# Substitutions in a minibinder against a Bacillus YjcQ family protein

The target was a YjcQ family protein from Bacillus.

Target sequence: MDKNKLQYAILKEIDKGNTPLNAEIFGISDNEFVNYVNSLMAKKLIVNVKIDFIPSLYEAEITSDGENYLNENSTRGKIYNTVKEIRDWIK

Starting minibinder: SVSKEEIFKLLDEAEKLAKKNEFNKTLDILKEVVKDAGPFVSEENFKRIKLYHFTFSSYVDLSLEENGEIDEYTQEVLKDGFRNFIQGIRELLQ

Structure prediction before any mutation:
């Protein structure tokens, strides 16, 4: 799976309010999911993430930098439309 | 080999270090705690606390890589998270 496409997809789902999210939804390992979410947090693209076992995205909010990231990478959004499409890429 | 009482002492030390923003030292102690706790917890809970430790280790490493420092916002997220992690382990061992 292209890391940039998956990172974009996770951020897009948070922006849509489609939380909670987990690794199973994306067909990846827990360690992989945690790394993607931690990367979003480290880049300040999301806030209000509670780390309870794994990052909790229930109250996560996109930042202005996150919105800019989505806008600048919107062609990746045309490739990704649903969680089902992402799971098909992984399979 | 390591007693529960010894593990509780390590948890107390980790808590003190986390409050001082000594996150790498906190992670070092908690790595030992996770290893030592294995005989006292279910296999499922052992996997959970290993993942919990990985989550914090990854976040610290990625924050340093991305920003060159652990800023005040990230410090607060980590302190709250470490408090919950340490308390969660205490509850599993009781």
């Amino acid at each position: 799976m292209d890391k940039n496409k998956l990172q974009y997809a996770i951020l897009k789902e948070i922006d849509k309010g489609n939380t909670p999210l987990n690794a199973e939804i994306f067909g990846i390992s827990d360690n992989e999911f945690v790394n993607y979410v931690n990367s979003l947090m480290a880049k300040k693209l999301i806030v209000n993430v509670k780390i309870d076992f794994i990052p909790s995205l229930y109250e996560a909010e996109i930042t202005s930098d996150g919105e800019n990231y989505l806008n600048e990478n919107s062609t990746r959004g045309k490739i990704y439309n649903t969680v089902k499409e992402i799971r098909d890429w992984i399979k | 080999s390591v007693s529960k009482e010894e593990i509780f002492k390590l948890l107390d030390e980790a808590e003190k270090l986390a409050k001082k923003n000594e996150f790498n030292k906190t992670l070092d102690i908690l790595k030992e705690v996770v290893k030592d706790a294995g005989p006292f917890v279910s296999e499922e809970n052992f996997k959970r606390i290993k993942l919990y430790h990985f989550t914090f280790s990854s976040y610290v490493d990625l924050s340093l890589e991305e920003n060159g420092e652990i800023d005040e916002y990230t410090q607060e997220v980590l302190k709250d998270g470490f408090r919950n992690f340490i308390q969660g382990i205490r509850e599993l061992l009781q």

All structures and binding outcomes were predicted by computation, and none was measured.

## E66D

With E66D, the binder was predicted to bind far less tightly than its parent, the starting design. Binder Glu66, in helix 3, had rested against target Ala42 and Lys43, whereas Asp66 held no steady contact. Binder Tyr52, Phe54 and Thr55 also lost some packing. Aspartate kept the charge but probably offered too little nonpolar surface.

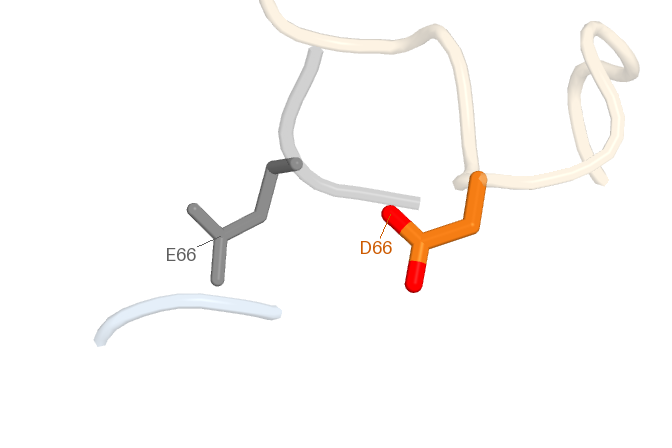
Close-up of E66D, with the old side chain gray and the new one orange; target residues, blue in other close-ups, are too distant to appear. Only one of the repeated predictions is pictured each time, with dashes for its possible hydrogen bonds; the description keeps to bonds found in a majority of the models.

## T26V

The T26V variant bound much worse in the prediction. Neither side chain at this helix 2 position made steady contact with the target. Binder Tyr73 lost its hydrogen bond to the backbone of target Asn48, but the contacts did not explain why.

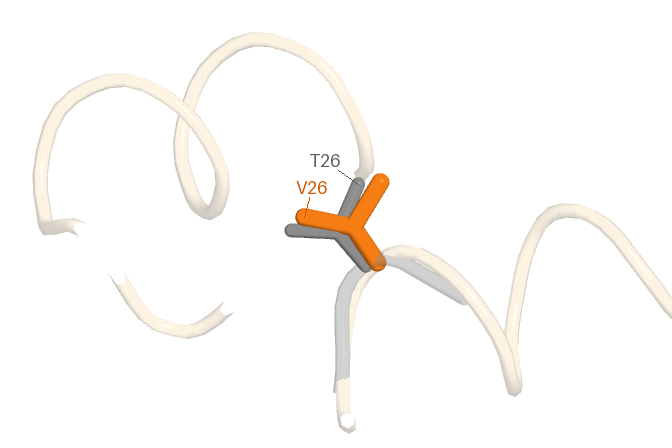
T26V, with no target residue near enough to draw.

## S63M

For S63M, computed binding was sharply down. Binder Ser63, in helix 3, had only grazed target Ala42. Met63 instead lay against target Thr75, Arg76 and Ile79 in a different pose, suggesting that the long hydrophobic side chain favored another surface or fitted the original one poorly.

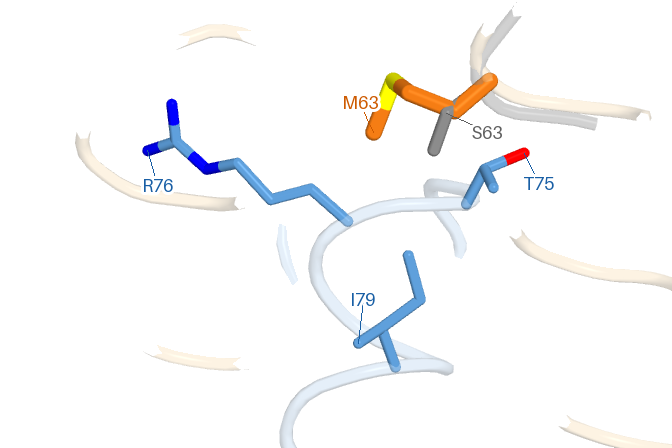
S63M with target Thr75, Arg76 and Ile79.

## Y73G

A binder carrying Y73G was expected to bind less strongly. Binder Tyr73, in helix 4, had packed against target Val47 and hydrogen-bonded to the backbone of Asn48. Glycine did neither and only brushed target Arg76. Its flexibility may also have loosened the helix.

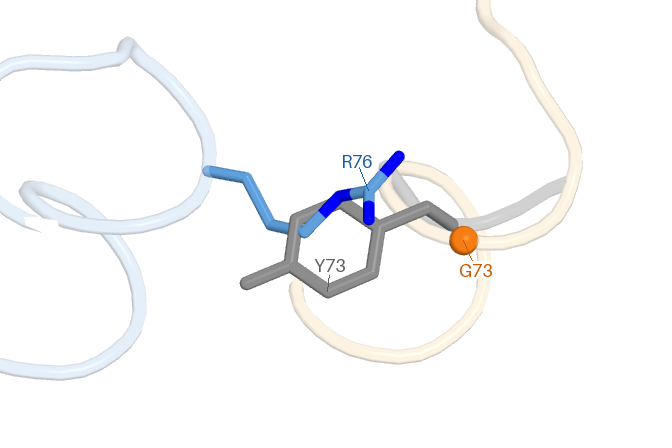
Y73G with target Arg76.

## S58Q

With S58Q, the modelled binder held the target far less tightly. Binder Ser58, in helix 3, had hydrogen-bonded to target Asn35 and Asn38, but the variant could not be placed reliably. Glutamine can also form such bonds, so its length was the likelier difficulty.

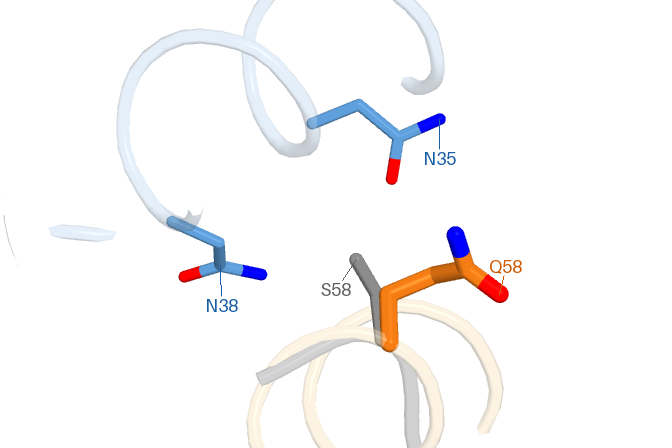
S58Q overlaid on the parent's pose, with target Asn35 and Asn38.

## G81M

The G81M variant was predicted to bind much worse. Binder Gly81, in helix 4, had scarcely reached target Ile51. Met81 packed against it, but the pose shifted: binder Phe56 lost Ile51, and binder Thr55 lost its contacts with target Phe53 and Pro55. The added bulk probably displaced helix 3.

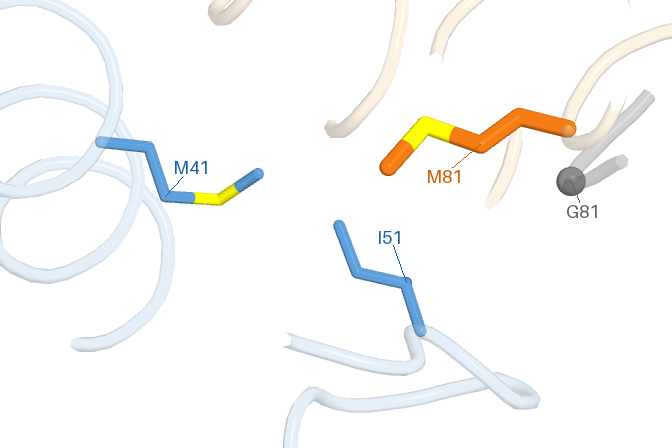
G81M with target Met41 and Ile51.

## L62P

Predicted binding fell steeply with L62P. Binder Leu62 had lain against target Asn38 and Ser39, and the variant gave no dependable pose. Proline lacks a backbone amide hydrogen and probably distorted helix 3, besides removing leucine's packing surface.

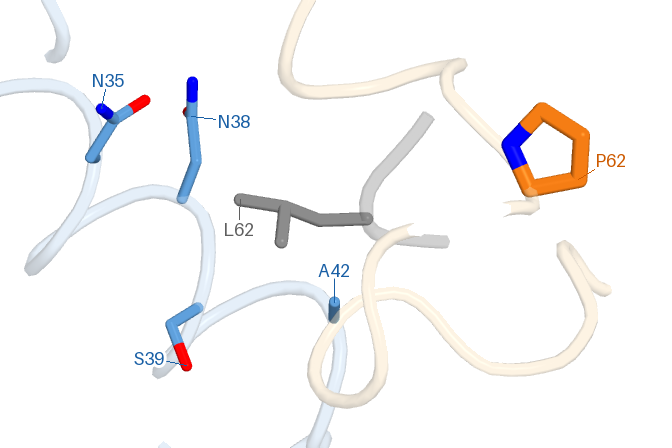
L62P overlaid on the parent's pose, with target Asn35, Asn38, Ser39 and Ala42.

## F54A

Given F54A, the binder was expected to bind far less strongly. The ring of binder Phe54, in helix 3, had covered target Asn31, Val34 and Asn35. Alanine made no lasting contact and the binder adopted another pose, suggesting that the ring had served as an anchor.

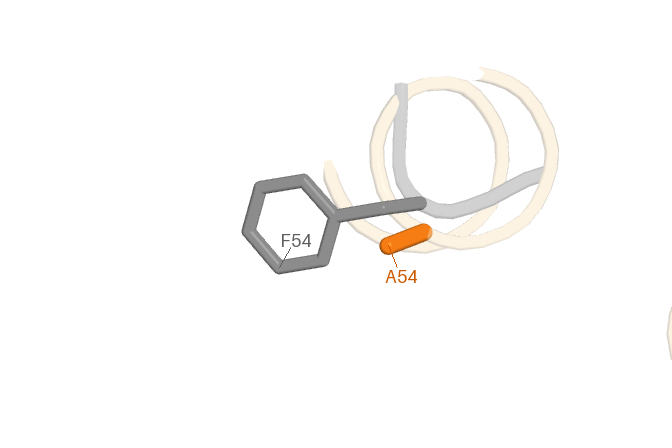
F54A, with no target residue near enough to draw.

## E66L

With E66L, the binder was predicted to bind about as tightly, and the parent was retained. Leu66 kept the packing against target Lys43 but not Ala42, which binder Tyr59 picked up. Binder Thr55 lost its hydrogen bond to target Phe53. Together with E66D, this trial suggested that packing against Lys43 mattered more than negative charge.

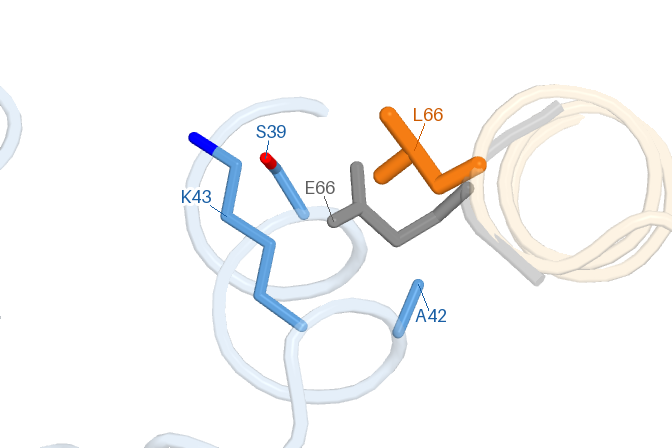
E66L with target Ser39, Ala42 and Lys43.

## T55V

The T55V variant bound worse in the model. Like binder Thr55 in helix 3, valine touched target Val34 and Pro55 and kept a backbone hydrogen bond with Asn38. It added contact with target Ile51 but, lacking a hydroxyl, lost the hydrogen bond to the backbone of target Phe53. The extra packing apparently did not compensate.

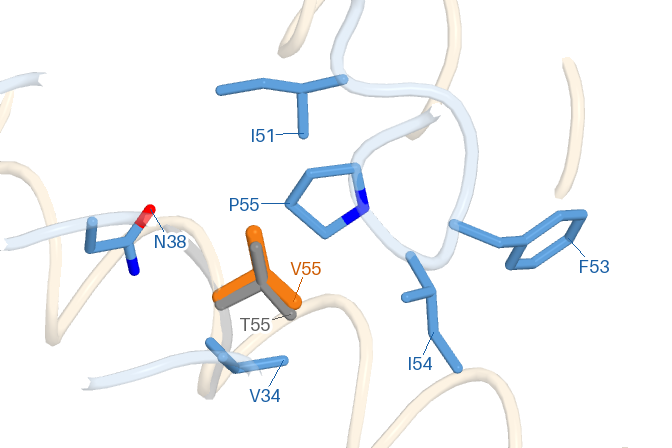
T55V with target Val34, Asn38, Ile51, Phe53, Ile54 and Pro55.

## Y59E

For Y59E, computed binding was far lower. Binder Tyr59, in helix 3, had nestled against target Asn38, Met41 and Ile51, whereas the variant's placement was uncertain. A carboxylate was probably a poor replacement for an aromatic ring on this largely nonpolar patch.

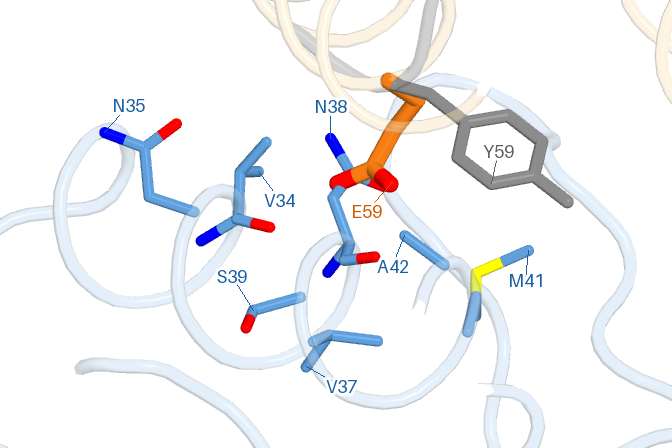
Y59E overlaid on the parent's pose, with target residues including Asn38, Met41 and Ala42.

## S58N

A binder carrying S58N was expected to bind more strongly, and it became the parent. Asn58 preserved serine's hydrogen bonds to target Asn35 and Asn38 and added packing against Asn35, a contact that binder Phe54 gave up. One methylene shorter than glutamine, asparagine seemed to fill the space while keeping its polar group well placed.

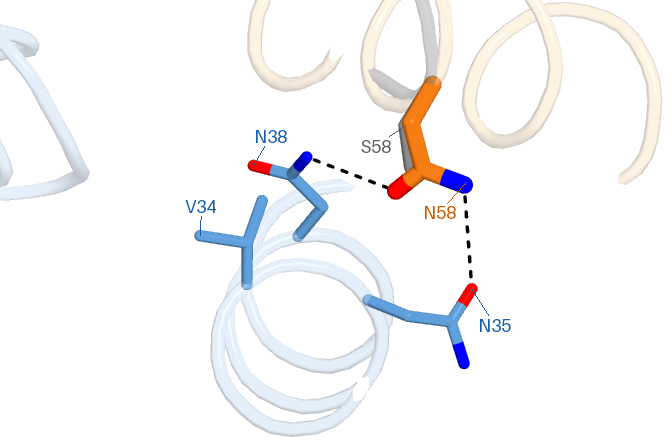
S58N with target Val34, Asn35 and Asn38.

## Y73V

With Y73V, the binder was predicted to bind far less tightly than the S58N parent. Tyrosine's contacts with target Val47 and Asn48 disappeared, and Val73 met target Arg76 in another pose. As with glycine, the side chain probably lacked the reach and hydrogen-bonding group needed to engage that target loop.

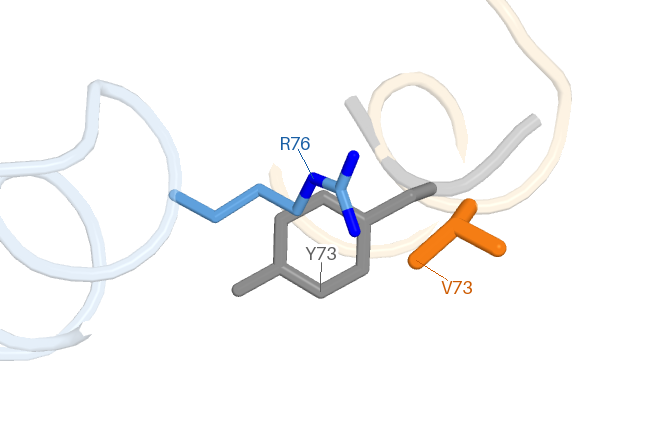
Y73V with target Arg76.

## N84I

The N84I variant bound much worse in the prediction. Binder Asn84, in helix 4, had made only glancing contact with target Ile51. Ile84 settled against target Val83, Ile86 and Arg87 in a different pose. As with S63M, a hydrophobic residue at the rim may have favored a competing site.

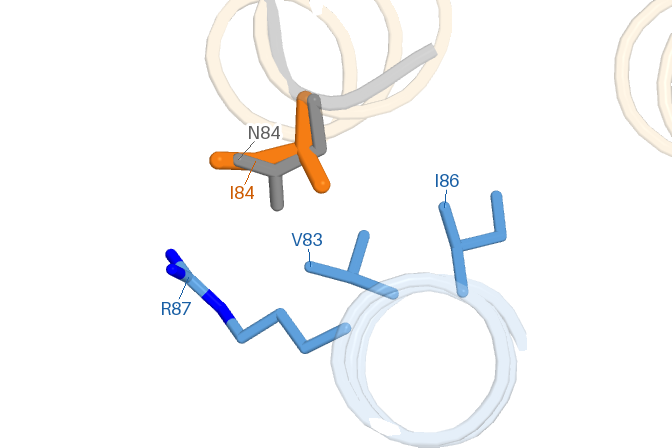
N84I with target Val83, Ile86 and Arg87.

## N58V

Modelled binding dropped sharply with N58V, and no reliable pose emerged. Valine's side chain could not replace the hydrogen bonds from binder Asn58 to target Asn35 and Asn38. Taken with the serine and glutamine results, this suggested that the position needed both polarity and modest size.

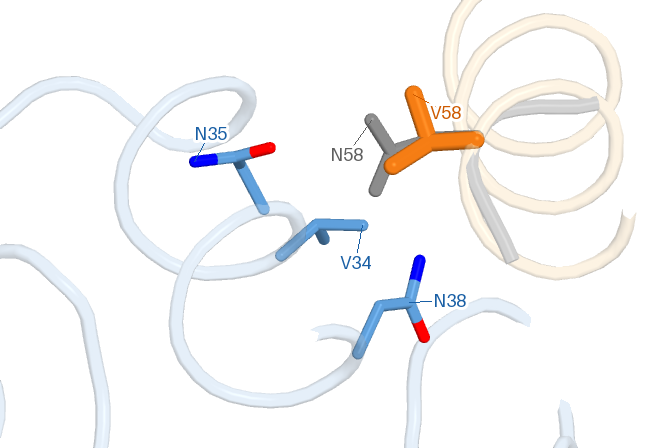
N58V overlaid on the parent's pose, with target Val34, Asn35 and Asn38.

## Y52E

Given Y52E, the binder was expected to bind more strongly, and the substitution was kept. In the parent, binder Tyr52 in helix 3 had packed against target Ile51, Asp52 and Phe53 and hydrogen-bonded to the Phe53 backbone. Glu52 retained only the Phe53 interactions and brought a like charge near target Asp52. That would ordinarily be unfavorable, so the contacts did not explain the gain.

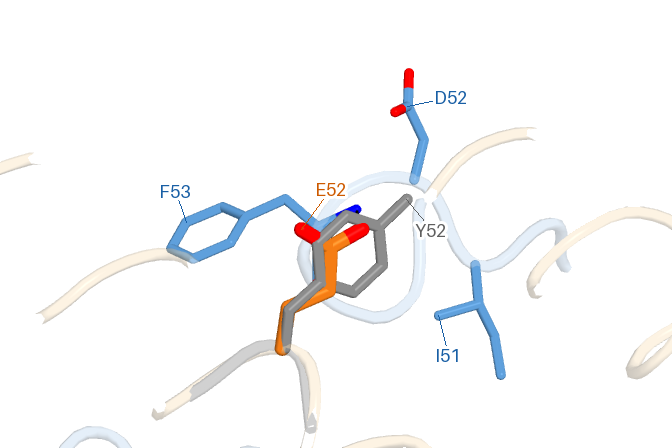
Y52E with target Ile51, Asp52 and Phe53.

## Y52E+S58N and the target's preferences

The best design in the series carried Y52E+S58N and was predicted to bind far better than the starting design, with a confidently modelled interface.

Final sequence: SVSKEEIFKLLDEAEKLAKKNEFNKTLDILKEVVKDAGPFVSEENFKRIKLEHFTFSNYVDLSLEENGEIDEYTQEVLKDGFRNFIQGIRELLQ

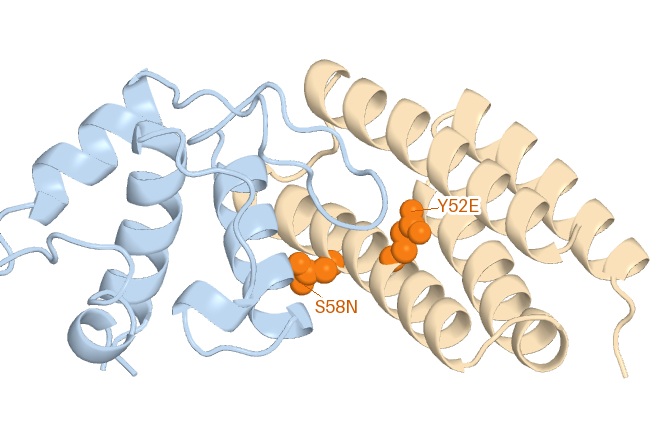
The whole final complex, with the target pale blue, the binder pale orange and the Y52E+S58N side chains as orange spheres.

The predictions favored an interface carried by binder helix 3, with aromatic rings at Phe54 and Tyr59 and a helix-compatible Leu62 against the target surface from Asn31 to Met41. Among these, they preferred compact polar residues: threonine over valine at 55, and asparagine over serine at 58, facing target Asn35 and Asn38. Binder position 66 accepted glutamate or leucine, both of which packed against target Lys43, while position 52 did better with glutamate than tyrosine beside target Phe53. On helix 4, Tyr73 was favored for engaging target Val47 and Asn48.

The predictions disfavored trimming the binder's aromatic side chains at 54, 59 and 73, and placing glutamine or valine at 58, proline at 62 or aspartate at 66. They also disfavored bulky hydrophobic residues at the lightly contacting positions 63, 81 and 84, each of which altered the pose, and valine at 26, away from the interface.